The target is D-glycero-alpha-D-manno-heptose-1,7-bisphosphate 7-phosphatase from Bacillus.

Target sequence: MLVSGLQKFVIQLNKDKEKRHYVYAFFLWLNKLGLKVFLYTNQTKIGRGYFTEKELLKGFQKMQQILKDEDVYIDGMYYCPHNSSCDCQKPNIGLLLKATEEHDLCLKDCFLIGDTGSTDMIAAERANMKKILVRTGWGESSLTKYRNLWIETAPDYIAENLLDAVCWIEENFKT

Starting binder sequence: NKEELKKEEKKLEKKLEIVPAILDVLRKRKKAIKGNKGYKEKQKILKRKIRTNLEILIKLMKKYNKVRRRINA

Predicted structure:
């Protein structure tokens, strides 16, 4: 199971402590289902020189420690640091292919949760994955203002939030 | 009966507001005892209460989704 867009949730955990409870419940629920959980993110600010890969990895270590303090976990992170075309920047699927090789995954049995149609949903379509769009984050604007950027596909489920997405995954898991 | 389902929906929405507030209080207490002498046993109890309320939040969301699907069916 791959989760896109969680960078905003990491930043929000530091600012809005009420919403972080849903993030903890989200990971706890996935861990209880026995699913492997990976972060999957474009980090174009690295390629633009706004911060370094070292700073990204430090932030990820902080996130892992916060999750560990709650007795929940994530299995890894896949990120693209580039500001230009590459095989790894969403909607290109290079990171998904890397994850399958490293973790012996079958992508058609995997779920992608994301909030952006033009990157997350197109990447999932190209990878033949089940795909969930959450309305939180950029999801509402992806469904309305930016719908024309990904007209050739649609989510398998449109979730109100991350917990709603996991509820749908539980009902469709192990098929 | 949709009237009973809408009453249950509102009841669950209230619980979905209350549990995060309980979690916030529990985490503030856990943070406040950090670094104090003899705090390890109290911290263990608070961690257990936090985990229980996270599990309650998951169960509430499952019930809420089922009720909403029946209302919209």
């Amino acid at each position: 199971m791959l989760v896109s867009g969680l960078q905003k949730f990491v930043i929000q955990l530091n600012k809005d402590k009420e919403k972080r409870h849903y993030v903890y419940a989200f990971f706890l629920w996935l861990n209880k289902l026995g699913l492997k959980v990976f972060l999957y993110t474009n980090q174009t600010k690295i390629g633009r020189g706004y911060f370094t890969e070292k700073e990204l990895l430090k932030g990820f270590q902080k996130m892992q420690q916060i999750l560990k303090d709650e007795d929940v976990y994530i299995d890894g992170m896949y990120y693209c640091p580039h500001n230009s075309s590459c095989d790894c920047q969403k909607p290109n699927i290079g990171l998904l292919l890397k994850a399958t090789e490293e973790h012996d995954l079958c992508l058609k049995d995997c779920f992608l949760i994301g909030d952006t149609g033009s990157t997350d949903m197109i990447a999932a379509e190209r990878a033949n994955m089940k795909k969930i769009l959450v309305r939180t984050g950029w999801g509402e604007s992806s469904l309305t203002k930016y719908r024309n950027l990904w007209i050739e596909t649609a989510p398998d489920y449109i979730a109100e939030n991350l917990l709603d997405a996991v509820c749908w995954i539980e009902e469709n898991f192990k098929t | 009966n949709k009237e009973e389902l809408k009453k249950e929906e509102k009841k669950l929405e209230k619980k979905l507001e209350i549990v995060p507030a309980i979690l916030d209080v529990l985490r503030k207490r856990k943070k406040a005892i950090k670094g104090n002498k003899g705090y390890k046993e109290k911290q263990k109890i608070l961690k257990r209460k936090i985990r229980t309320n996270l599990e309650i939040l998951i169960k509430l969301m499952k019930k809420y989704n089922k009720v909403r699907r029946r209302i919209n069916a």

All structures here are computed, and every statement about binding is a prediction from a modelled interface, not a measurement.

Q: What does the replacement E17Q do in the binder's first helix?

A: The mutant is predicted to bind more tightly. Neither glutamate nor glutamine holds a steady target contact here. Binder I58 gains packing against target A25, but the contacts do not clearly explain the improvement. This mutant becomes the parent sequence, the best design so far, on which new replacements are made.

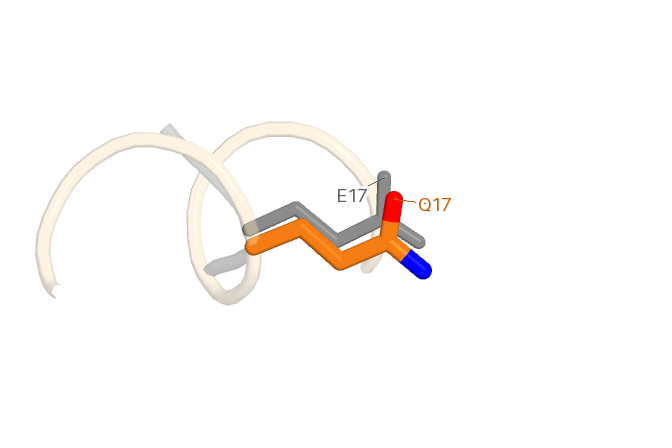
E17Q, with no target residue near enough to draw; close-ups show the old side chain in gray, the new in orange and target residues in blue. In every panel, a dashed line is a polar contact in that particular model; a bond that most other predictions lack is treated as absent in the text.

Q: How does K62R, in the second helix, compare with the parent sequence?

A: Predicted binding is about the same. Arginine, like lysine, lies against target W29 and forms a salt bridge with target E170, so either long, positive side chain seems to serve. The parent sequence stays.

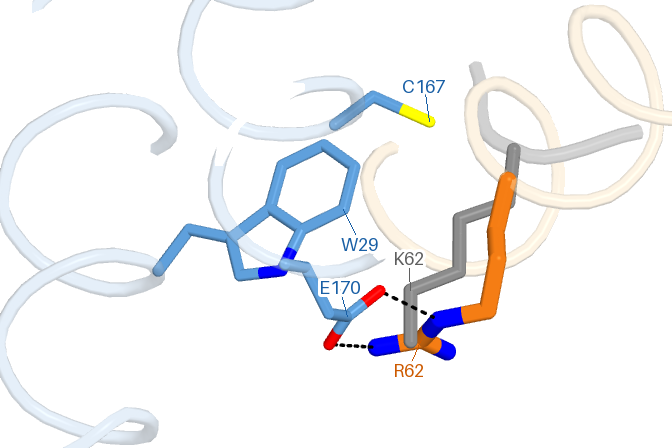
K62R beside target W29, C167 and E170.

Q: What follows from reversing a second-helix charge with R51D?

A: The replacement is predicted to be tolerated, with little change. Arginine rests on target L28, whereas the short aspartate makes no lasting contact. That packing appears dispensable, or is offset by new contacts from the binder's first helix. R51D is not kept.

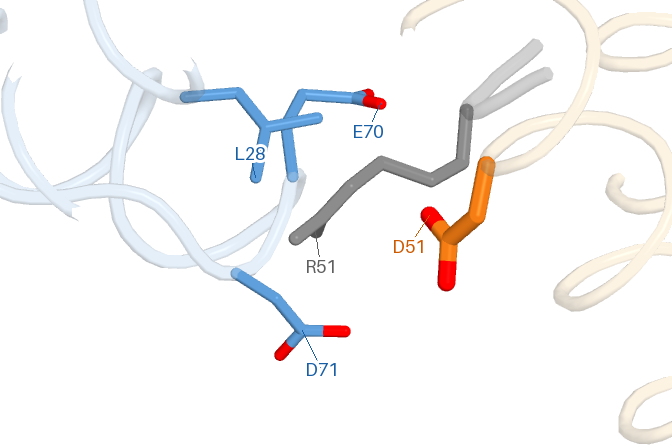
R51D with target L28, E70 and D71.

Q: How do E41K, R51M and M61L fare together in the second helix?

A: Predicted binding is stronger, and this mutant becomes the parent sequence. Position 41 stays clear of the target, while M51 preserves the packing on target L28 without a charge. L61 retains methionine's contact with target L163 and adds target Y22. Leucine plausibly suits this hydrophobic patch, though no single replacement can take the credit.

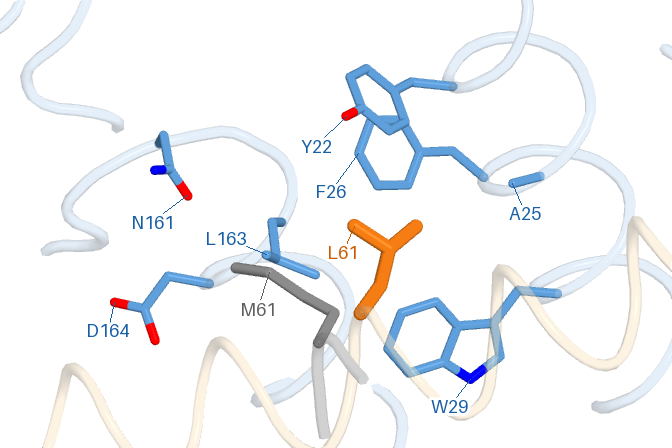
M61L among target Y22, A25, W29 and L163.

Q: What happens with R69Y, near the end of the second helix?

A: The mutant is predicted to bind more weakly and is set aside. Arginine forms salt bridges with target D164 and E171, but tyrosine finds no steady partner. This acidic patch apparently favors a positive side chain over a neutral ring.

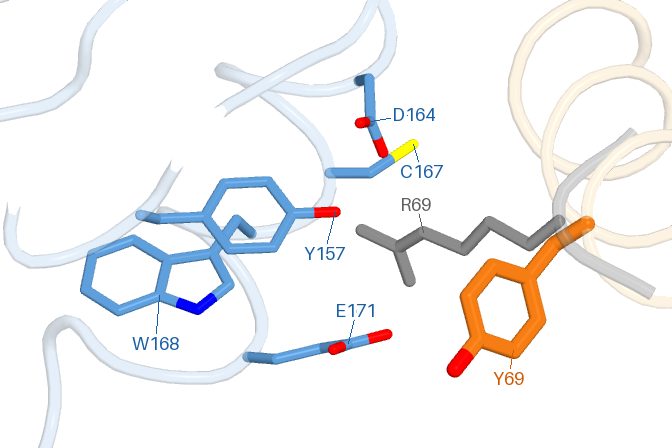
R69Y near target Y157, D164 and E171.

Q: What is the effect of combining I58Y with N65E?

A: The pair is predicted to be very damaging and is discarded. Tyrosine keeps isoleucine's contacts with target A25, L28 and W29 and also reaches target K32, yet may be too bulky there. E65 loses asparagine's hydrogen bond to target D164 and brings a negative charge near that acid. Either could be responsible.

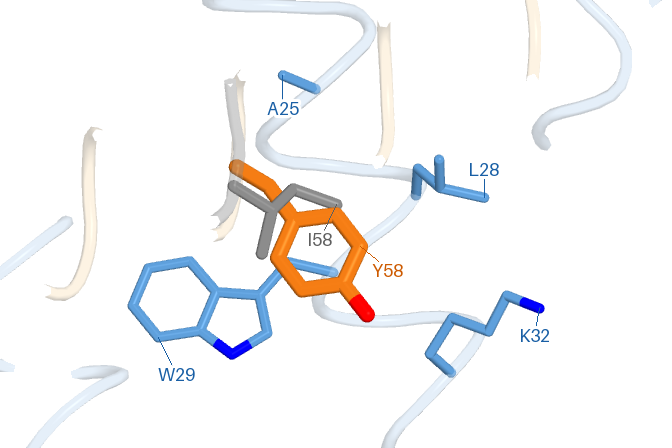
I58Y against target A25, L28, W29 and K32.

Q: How does the binder respond to R27T, K47N and N65K?

A: Predicted binding is much weaker, so the parent sequence stands. R27, in the first helix, hydrogen-bonds to target H21, lies against target Y24 and pairs with target E70; threonine only grazes H21. Position 47 is marginal before and after. K65 gains a hydrogen bond to target Y157 and a salt bridge to D164, but leaves L163. Binder R69 loses its own bridge to target D164, suggesting that the two positive residues compete.

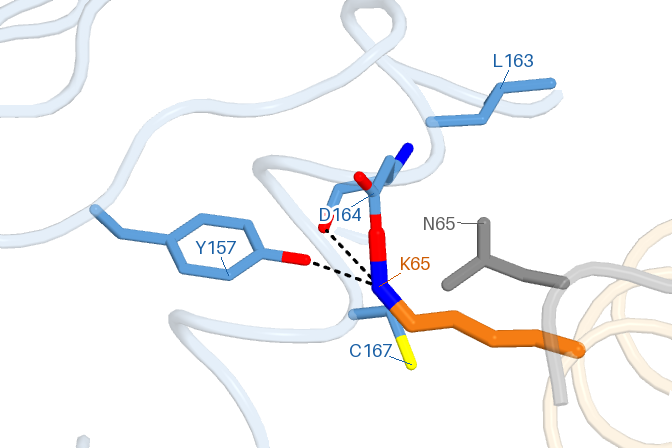
N65K with target Y157, L163, D164 and C167.

Q: What comes of L16V, K47R and R69P?

A: This mutant is predicted to bind far more weakly and is dropped. V16 packs against target Y22, which leucine only brushes, and R47 gains a hydrogen bond to the target's D69 backbone and a salt bridge to D71. Proline, however, forfeits both salt bridges of binder R69 and may distort the helix. Given the R69Y result, it is the likeliest cause.

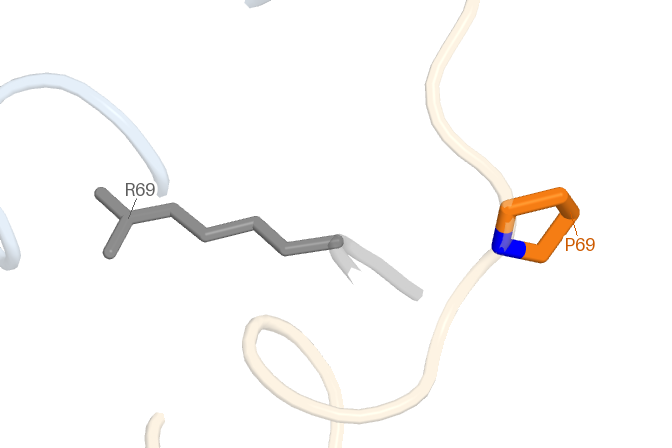
R69P, with the old binder laid onto the new pose and no target residue close enough to draw.

Q: What if L16F is paired with I58S?

A: Predicted binding is far weaker, and neither is kept. F16 makes fuller contact with target Y22, including a backbone hydrogen bond. S58 hydrogen-bonds to the backbone of target A25 but gives up isoleucine's packing on L28 and W29. A small polar residue probably covers this hydrophobic surface poorly, although its effect is not isolated.

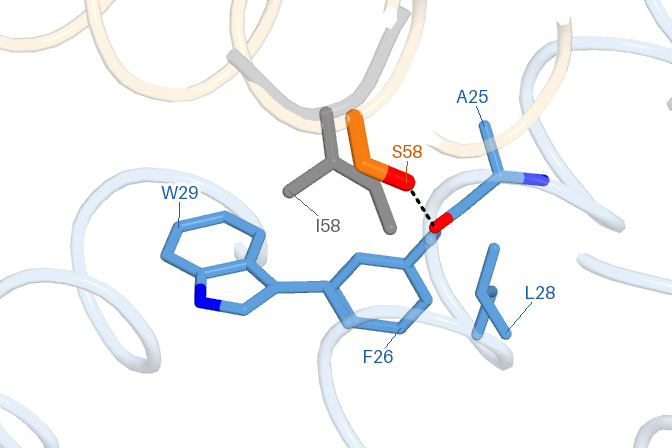
I58S beside target A25, L28 and W29.

Q: How does a mutant carrying R27M and L61P behave?

A: The combination is predicted to be severely damaging and is rejected. No reliable bound arrangement emerges, so new contacts cannot be described. Methionine cannot reproduce arginine's salt bridge to target E70. Proline, which lacks a backbone amide hydrogen, may disrupt the second helix where L61 meets target Y22 and L163.

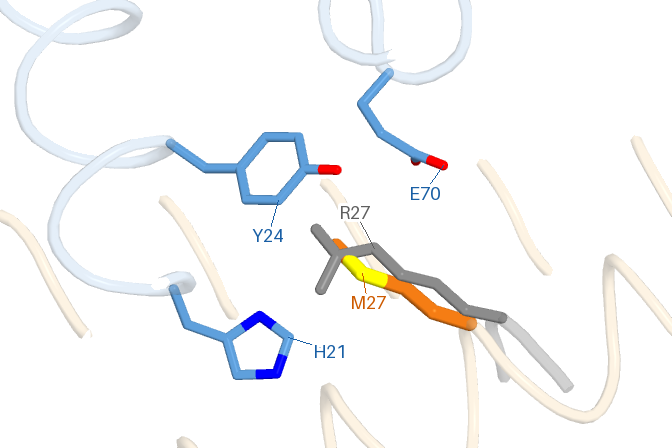
R27M with target H21, Y24 and E70.

Q: What does R27S do alone?

A: Predicted binding is essentially unchanged, and the parent sequence remains. Serine surrenders arginine's contacts with target Y24 and E70 and scarcely reaches H21. New contacts may compensate: binder D24 makes a backbone hydrogen bond with target H21, and binder K47 pairs with target D71. Losing R27 is therefore unlikely by itself to explain the earlier large drops.

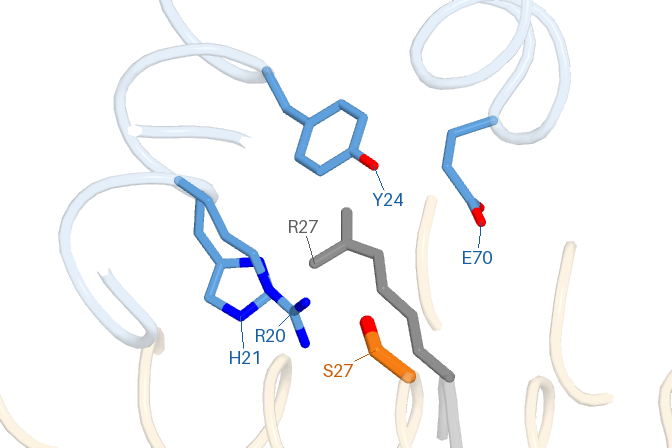
R27S near target R20, H21, Y24 and E70.

Q: What is the result of P20A, E55K and L61W?

A: The mutant is predicted to bind more weakly and is not retained. A20 loses proline's packing and backbone hydrogen bond with target H21. K55 exchanges a salt bridge to target K32 for a like charge nearby. W61 keeps target L163 and trades Y22 for W29 and D164, perhaps crowding binder N65, which loses some packing. Any of these could contribute.

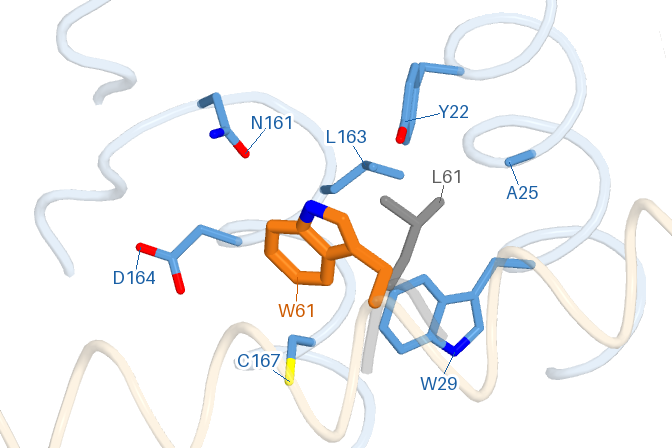
L61W among target Y22, W29, L163 and D164.

Q: Where do L57I and N65P leave the binder?

A: Predicted binding is much weaker, with no dependable model of the complex, and the mutant is discarded. In the parent sequence, L57 lies against target H21, Y22 and A25, and N65 against target L163, D164 and C167. Proline and beta-branched isoleucine both suit a helix less well than the residues they replace, with proline the stronger suspect.

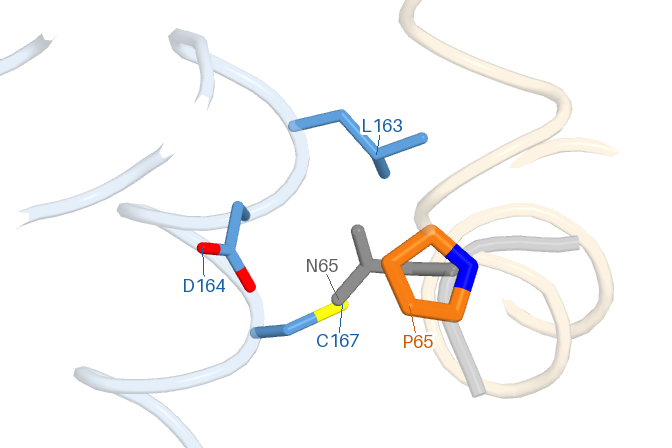
N65P laid onto the earlier design's pose, beside target L163, D164 and C167.

Q: What do K47I and L61I do together?

A: They are predicted to be damaging and are left behind. I47 only skims the target's acidic D69, E70 and D71. I61 keeps target Y22 and L163 and adds W29, but binder L57 loses target A25, and binder N65 loses its packing on target L163 and hydrogen bond to D164. Isoleucine's different branching may unsettle these neighbors.

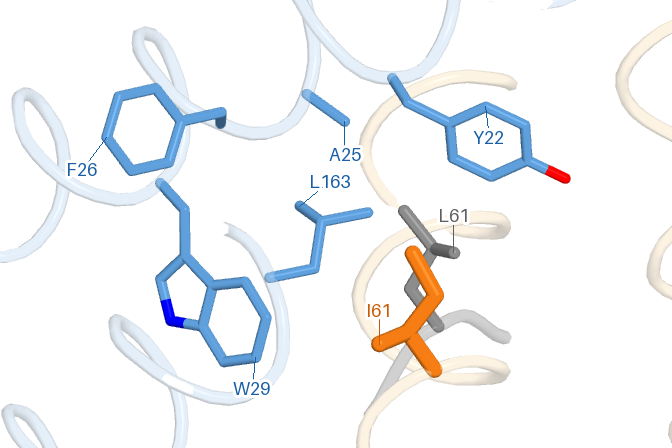
L61I with target Y22, A25, W29 and L163.

Q: How does K62R fare alongside N65I?

A: The mutant is predicted to bind more tightly and becomes the parent sequence. R62 preserves the contacts with target W29 and E170. I65 gives up the hydrogen bond to target D164 but packs on W29 as well as L163, D164 and C167. Binder K66 also gains a salt bridge to target E171. Since K62R alone changed little on an earlier parent sequence, hydrophobic packing at 65 is the likelier source of the gain.

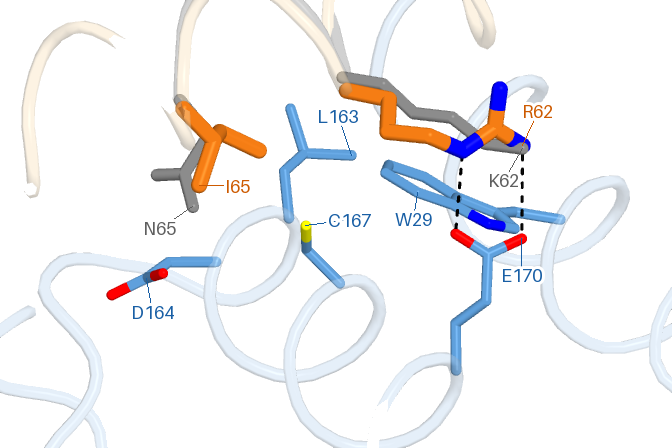
N65I and K62R against target W29, L163, D164, C167 and E170.

Q: What happens when the first helix takes I22T, R27F and K30R?

A: The set is predicted to be tolerated, with no clear gain, and is not adopted. Position 22 has no steady target contact either way. F27 loses arginine's polar bonds but packs against target R20, Y24 and E70, removing a like charge near R20. R30 keeps the hydrogen bond to the target's D69 backbone and shifts its salt bridge from D69 to E70. These exchanges may balance out.

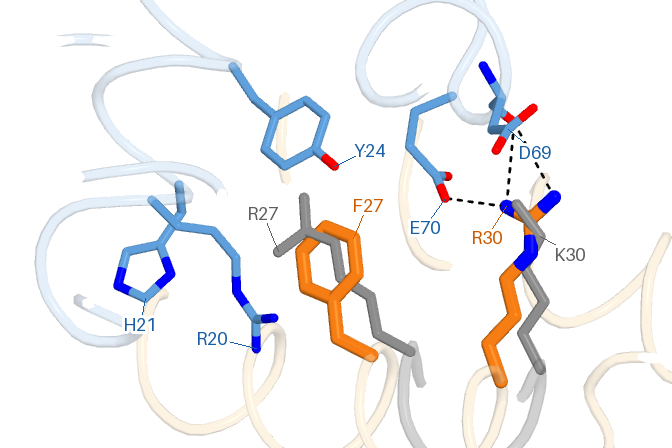
R27F and K30R with target R20, H21, Y24, D69 and E70.

Q: What is the outcome of L61I, I65K and K66Y?

A: Predicted binding is far weaker, and the parent sequence is retained. I61 trades target Y22 for W29. K65 again bonds to target Y157 and D164, but abandons isoleucine's packing on W29 and L163. Y66 loses lysine's contact with target C167 and salt bridge to E171. Both mutants with K65 fare badly, suggesting that its polar bonds cannot replace packing, though both carry other replacements.

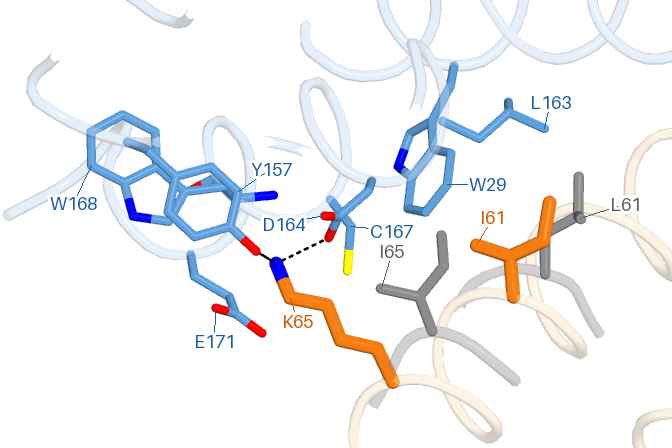
I65K and L61I near target W29, Y157, L163, D164 and C167.

The best design overall carries E17Q, E41K, R51M, M61L, K62R and N65I. It has a confidently modelled interface and is predicted to bind much more tightly than the starting binder.

Final binder sequence: NKEELKKEEKKLEKKLQIVPAILDVLRKRKKAIKGNKGYKKKQKILKRKIMTNLEILIKLLRKYIKVRRRINA

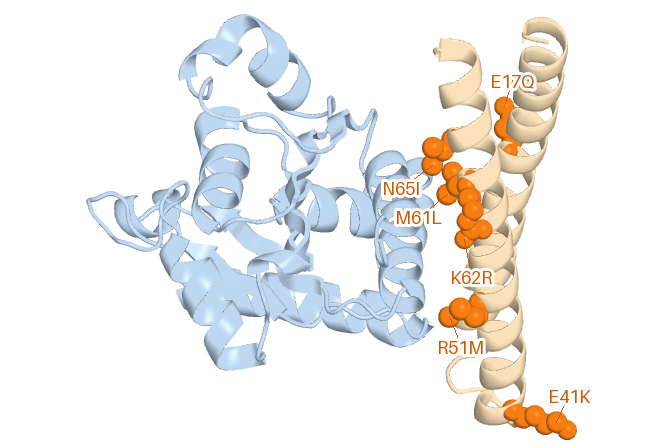
The final complex, with the target pale blue, the binder pale orange and side chains that differ from the start as orange spheres.

The predictions favor an unbroken second helix with medium-sized hydrophobic side chains at binder positions 54, 57, 58, 61 and 65, covering target Y22, Y24, A25, L28, W29, L163 and C167. Around this strip they favor complementary charges: binder R69 for target D164 and E171, lysine or arginine at 62 for target E170, binder K66 for target E171, and binder E55 for target K32. Of these, R69 has the most direct support. The first helix contacts target H21 and the acidic D69 and E70, but binder position 27 accepts varied side chains, as does 51 in the second helix.

The predictions argue against losing the positive charge at 69 and, with less certainty because the replacements come in groups, against proline at 61, 65 or 69, tyrosine or serine at 58, tryptophan or isoleucine at 61, and charged residues at 65.